An exposed β-strand poses a mixed chemical problem: its backbone offers hydrogen bonds, while its side chains may be charged or greasy, and a partner must repay the cost of stripping water from any polar group it covers. Here such a strand belonged to a Zn-dependent hydrolase of the beta-lactamase fold-like protein from Candidatus Shapirobacteria, and the partner was a 65-residue minibinder. All structures and binding outcomes were computed, and none was measured.

Target sequence: MEIKCIGKNSFSLVGKNESVLINPTDEQLKKYQGKSRIIIFSREDFLKKGINDSRVVIMGPGEYEVGGIEIKGYNSGDNSTIYSILVEGVEIGYLGDIQLALSDKRIDRISGLDVLLAPVEGKELGDGKIVQAWAKKWGANYLIPFGYEKGDGKLEKFLDQLDQESLKPVDGLKINADSLPDGMEVVVLAC

Starting binder: RWFDFPGGVRARPRDDSEDEPLTEEERAAAEEKMEAELKAAKKKTVQEFLALFVKLNNEHFVKGR

In the starting model, binder residues 9 to 12 ran alongside the target strand bearing Glu63, Tyr64 and Glu65. The binder's second helix covered Tyr64 and the target loop around Pro61, while an acidic binder loop reached target Lys105, Arg106 and Arg109. Each variant was made from the best design so far, the incumbent, and compared with it.

## Variant 1: A11S/R12V

Binder Ala11 rested on target Tyr64, while Arg12 met target Glu63 through backbone pairing, side-chain packing and a salt bridge. Predicted affinity was much lower. Ser11 still touched Tyr64, but Val12 kept only the backbone bond. Lost coverage of Glu63 was a plausible cause, though the new hydroxyl beside Tyr64 may have contributed.

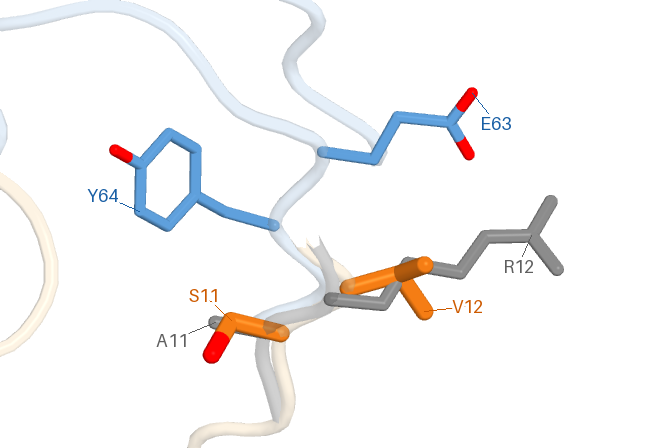
A11S/R12V near target Glu63 and Tyr64, with old side chains gray, new ones orange and target residues blue. Here and below, any dashes link polar atoms that lie close in one sampled model; the description keeps to bonds found in a majority of the models.

## Variant 2: N57Q

Asn57, in the binder's second helix, hydrogen-bonded to the backbone of target Pro61. The variant was expected to be a stronger binder and became the incumbent. Gln57 kept that bond and also lay against the proline, suggesting that the extra methylene added packing while leaving the amide well placed.

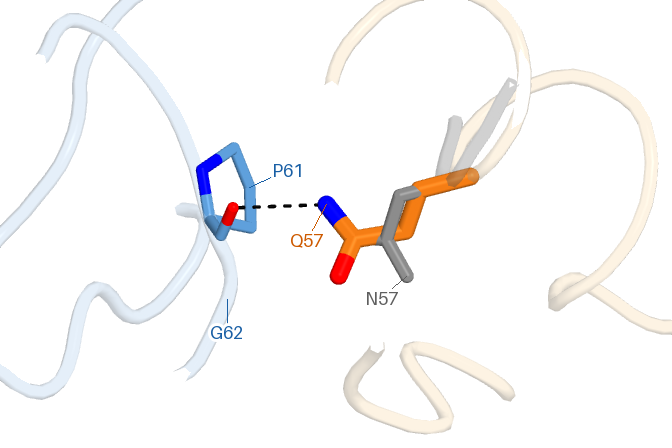
N57Q beside target Pro61 and Gly62.

## Variant 3: R12A/F53T

These edits shortened binder Arg12, the partner of target Glu63, and Phe53, which leaned on target Tyr64. The result was a far lower predicted affinity. Ala12 retained only backbone pairing, and Thr53 made no lasting contact. Either loss could have explained the drop.

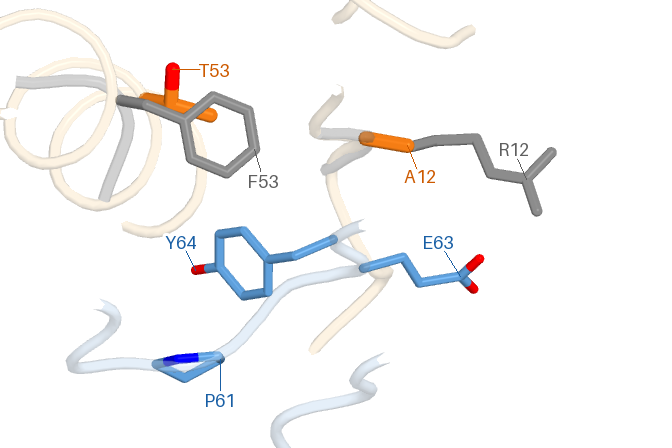
R12A/F53T with target Pro61, Glu63 and Tyr64.

## Variant 4: V9H/R12N

Binder Val9 sat against target Val56 and Val66, and Arg12 engaged target Glu63. A much weaker binder was predicted. The variant could not be placed reliably on the target, so its contacts were unknown. A polar ring among valines, or a shorter side chain at 12, might have unsettled the strand pairing.

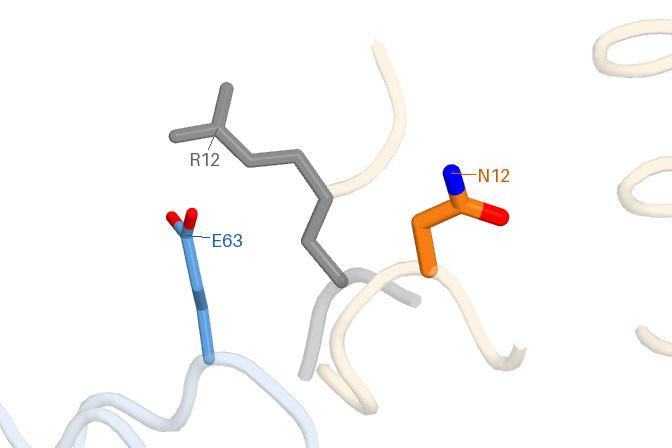
R12N near target Glu63, with the variant superimposed on the incumbent's pose.

## Variant 5: K33E

Lys33, in the binder's first helix, had no persistent target partner. Reversing its charge left predicted affinity essentially unchanged, and the incumbent stayed. Glu33 also remained off the interface, which probably explained the indifference, although some contacts shifted elsewhere.

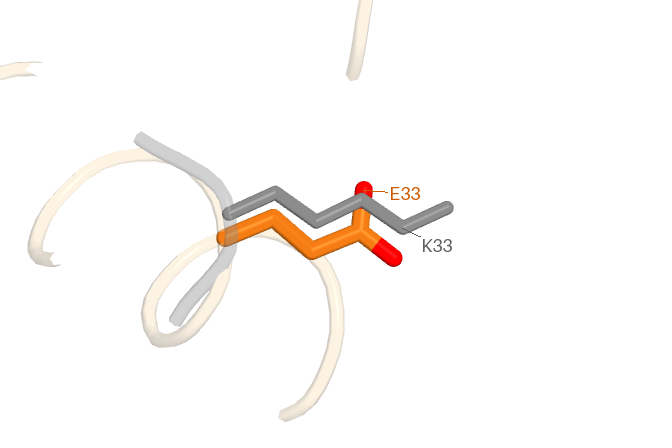
K33E, with no target residue near enough to be shown.

## Variant 6: R10V/Q57N

Binder Arg10 paired with target Glu65 through the backbone, lay against it and formed a salt bridge; Gln57 engaged target Pro61. Predicted affinity was lower. Val10 gave up only the salt bridge, and Asn57 lost the proline packing. Undoing the earlier gain at 57 could have sufficed, leaving the value of the salt bridge uncertain.

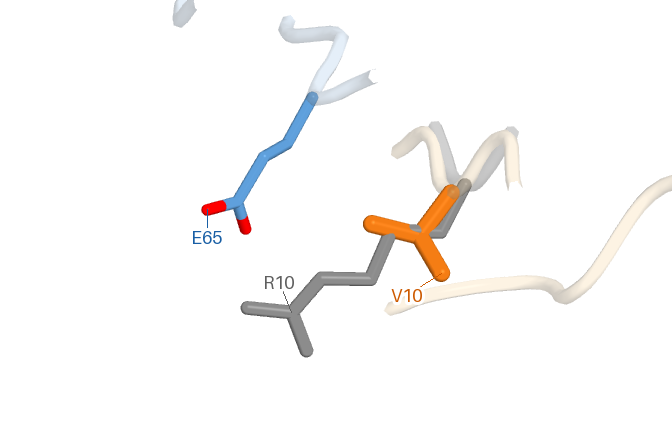
R10V opposite target Glu65.

## Variant 7: V54T/Q57N

In the binder's second helix, Val54 touched target Gly60 and Gln57 touched Pro61. This variant was expected to bind more weakly. Thr54 only grazed target Met59, Gly60 and Tyr64, while Asn57 kept its hydrogen bond without the packing. A looser fit on this loop seemed likely, but the threonine's share could not be separated.

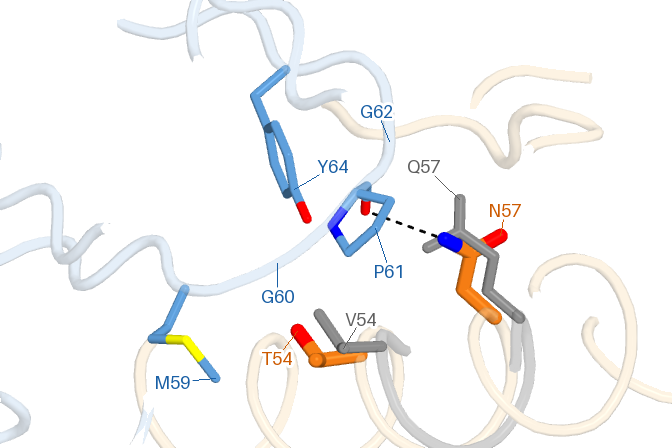
V54T/Q57N with target Met59, Gly60, Pro61, Gly62 and Tyr64.

## Variant 8: Q47N/F49Q

Binder Gln47 hydrogen-bonded to the backbone of target Ile51, Asn52 and Arg55 and touched Val57; Phe49, in the same helix, had no regular target contact. Predicted affinity was higher, and both edits were carried forward. Asn47 bonded to the backbone of Arg55 and Val57, still resting against the latter, while Gln49 stayed off the interface. The shorter amide may have fitted this backbone better, or a polar residue may have suited position 49; neither edit was tested alone.

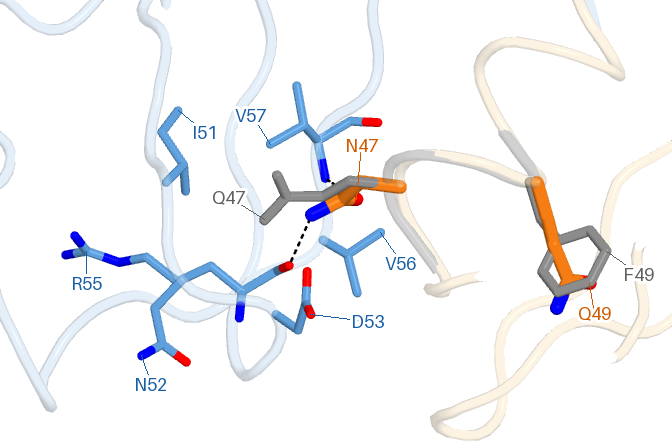
Q47N/F49Q near target Ile51, Asn52, Arg55 and Val57.

## Variant 9: E18D/F53I

Glu18, in the binder's acidic loop, hydrogen-bonded to target Ser103 and lay along Arg106 in a salt bridge, while Phe53 met target Tyr64. The pair of edits gave a much weaker predicted binder. Asp18 preserved the polar contacts but not the packing, and Ile53 lost hold of Tyr64. Hydrophobicity alone apparently did not replace the ring's reach, though the shorter acid may also have mattered.

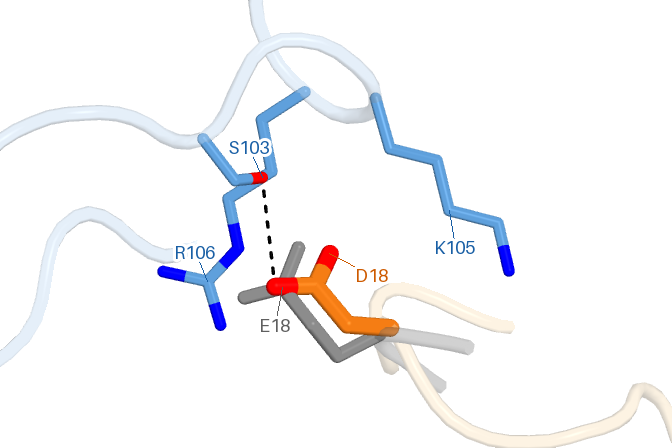
E18D beside target Ser103, Lys105 and Arg106.

## Variant 10: E18K/L50P

Binder Glu18 engaged target Ser103 and Arg106, and Leu50 rested on target Tyr64. Modelled affinity was far lower. Lys18 found no stable partner, and Pro50 merely brushed the tyrosine. Both edits were plausible causes: lysine brought positive charge toward a basic helix, and proline, lacking a backbone NH, could have distorted the binder's own helix.

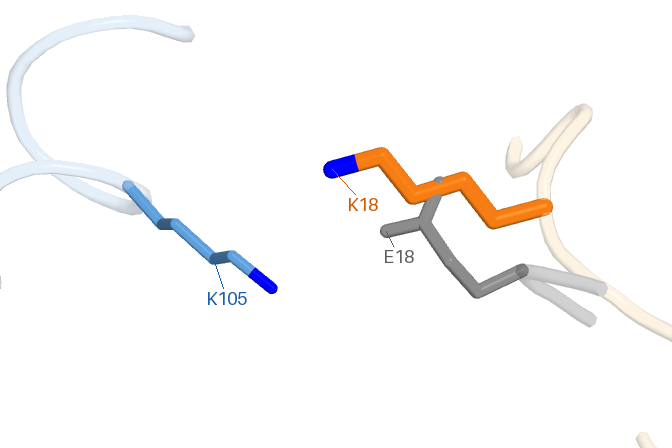
E18K near target Lys105, with the incumbent superimposed on the variant's pose.

## Variant 11: V9A/R14E

Binder Val9 touched target Val56 and Val66. Arg14, in the loop after the binder strand, contacted target Gly62 and Tyr74 and bridged to Glu63, but sat near the positive Arg109. Predicted affinity was about the same, and neither edit was kept. Ala9 still reached Val56, while Glu14 touched Gly62 and lay near the negative Glu63. The contacts did not readily explain this tolerance.

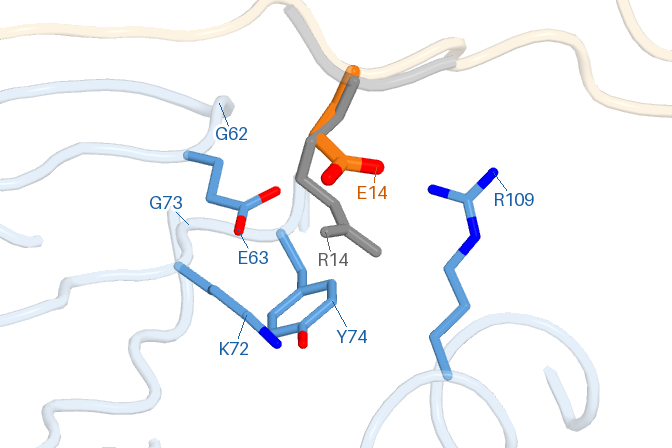
R14E among target Gly62, Glu63, Tyr74 and Arg109.

## Variant 12: R14A

This edit trimmed binder Arg14 alone, where it lay against target Gly62, Glu63 and Tyr74. The variant was expected to bind about as well as the incumbent, which was retained. Ala14 touched only Gly62. The arginine's attraction to Glu63 may have been offset by repulsion from target Arg109, leaving little net benefit to lose.

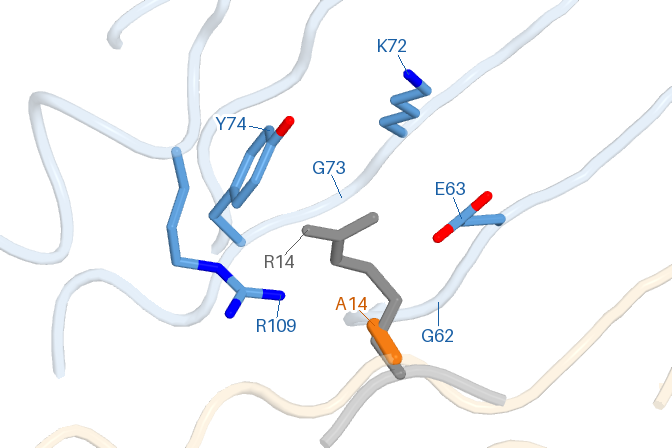
R14A with target Gly62, Glu63, Tyr74 and Arg109.

## Variant 13: V46K

Val46, at the start of the binder's second helix, only skimmed target Asp53 and Arg55. Predicted affinity hardly moved, so the edit was dropped. Lys46 hydrogen-bonded to the backbones of both and touched Asp53 and Val56, while binder Thr45 lost its contact with Asp53. The new bonds may only have replaced bonds to water.

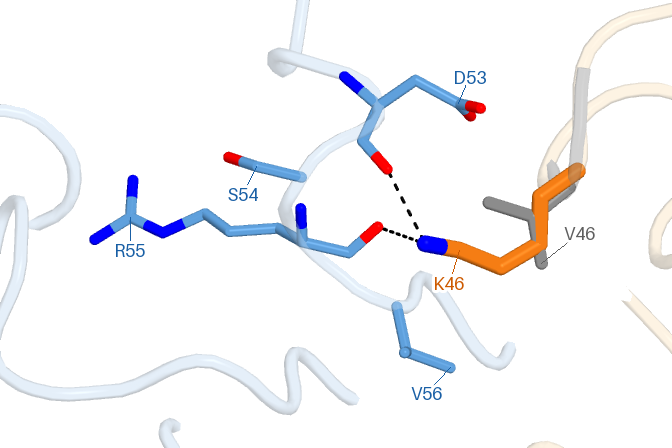
V46K beside target Asp53, Ser54, Arg55 and Val56.

## Variant 14: V9M/F53V

Binder Val9 nestled against target Val56 and Val66, and Phe53 against target Tyr64. This variant was expected to be a far weaker binder. Met9 preserved contact with both valines, whereas Val53 no longer held the tyrosine. That pointed toward position 53, although a cost from the bulkier methionine was not excluded.

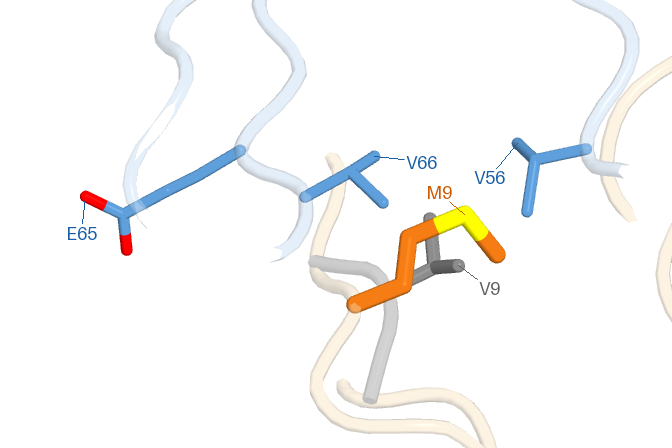
V9M near target Val56, Glu65 and Val66.

## Variant 15: R12F/R14H

Binder Arg12 and Arg14 both formed salt bridges with target Glu63, with Arg14 also close to target Arg109. Predicted affinity was higher, and the variant became the incumbent. Phe12 kept the backbone pairing and still lay against Glu63. His14 maintained the arginine's packing and added a hydrogen bond to the backbone of target Gly73. These salt bridges thus appeared dispensable. Aromatic packing, the new bond or relief of repulsion from Arg109 could each have helped.

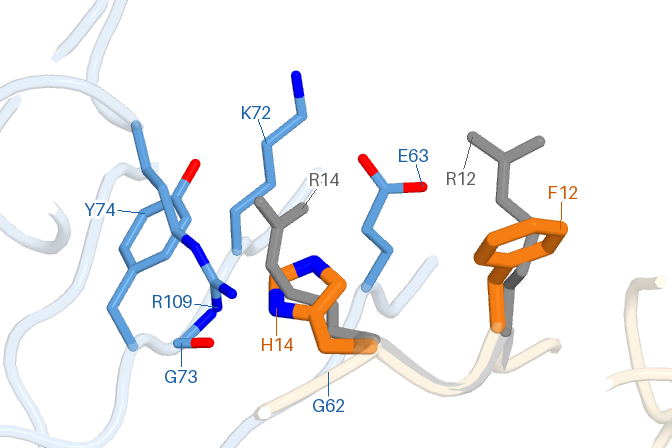
R12F/R14H with target Glu63, Gly73, Tyr74 and Arg109.

## Variant 16: Q57N

Binder Gln57, which hydrogen-bonded to target Pro61 and rested against it, was shortened with no accompanying edit. Predicted affinity was much lower, and glutamine stayed. Asn57 made only glancing contact with Pro61, this time losing the hydrogen bond too. As in variant 2, reach seemed to be what distinguished the two amides.

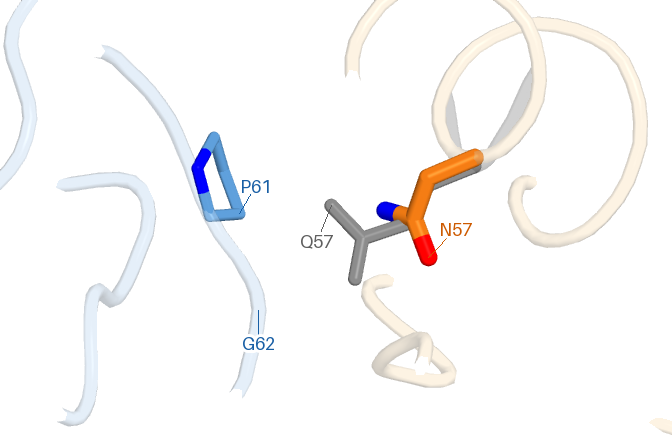
Q57N beside target Pro61 and Gly62.

## What the target wanted

The best design was variant 15, which carried R12F/R14H/Q47N/F49Q/N57Q and was expected to be a much stronger binder than the starting design.

Final binder: RWFDFPGGVRAFPHDDSEDEPLTEEERAAAEEKMEAELKAAKKKTVNEQLALFVKLQNEHFVKGR

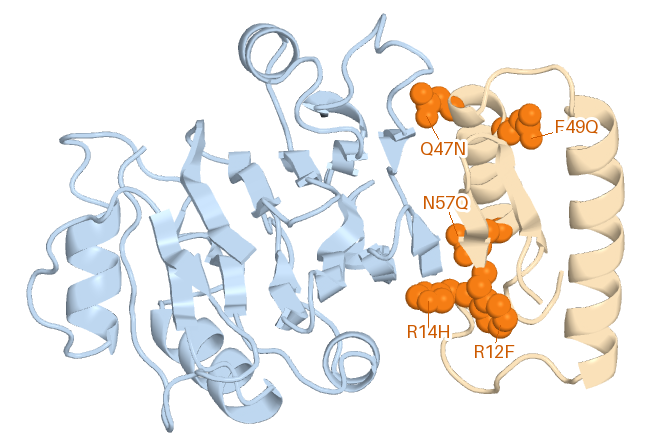
The final complex, with the target pale blue, the binder pale orange and side chains that differ from the start as orange spheres.

The predictions favored a binder strand paired through positions 10 and 12 with target Glu65 and Glu63. Position 12 seemed to need a side chain large enough to lie against Glu63, with no requirement for positive charge. Position 14 was permissive, with histidine in the best design, and valine or alanine served at 9 beside target Val56.

On the binder's second helix, the clearest preference was glutamine over asparagine at 57, against target Pro61. Evidence from paired edits also favored Leu50 and an aromatic Phe53 against target Tyr64, a short amide at 47 for the backbone of target Arg55 and Val57, and a polar residue at 49. In the acidic loop, it favored glutamate at 18 facing target Arg106.

The same paired edits argued, without isolating any cause, against short side chains at 12, β-branched residues at 53, proline at 50 and positive charge at 18. Extra polar contacts from position 46 brought no predicted gain.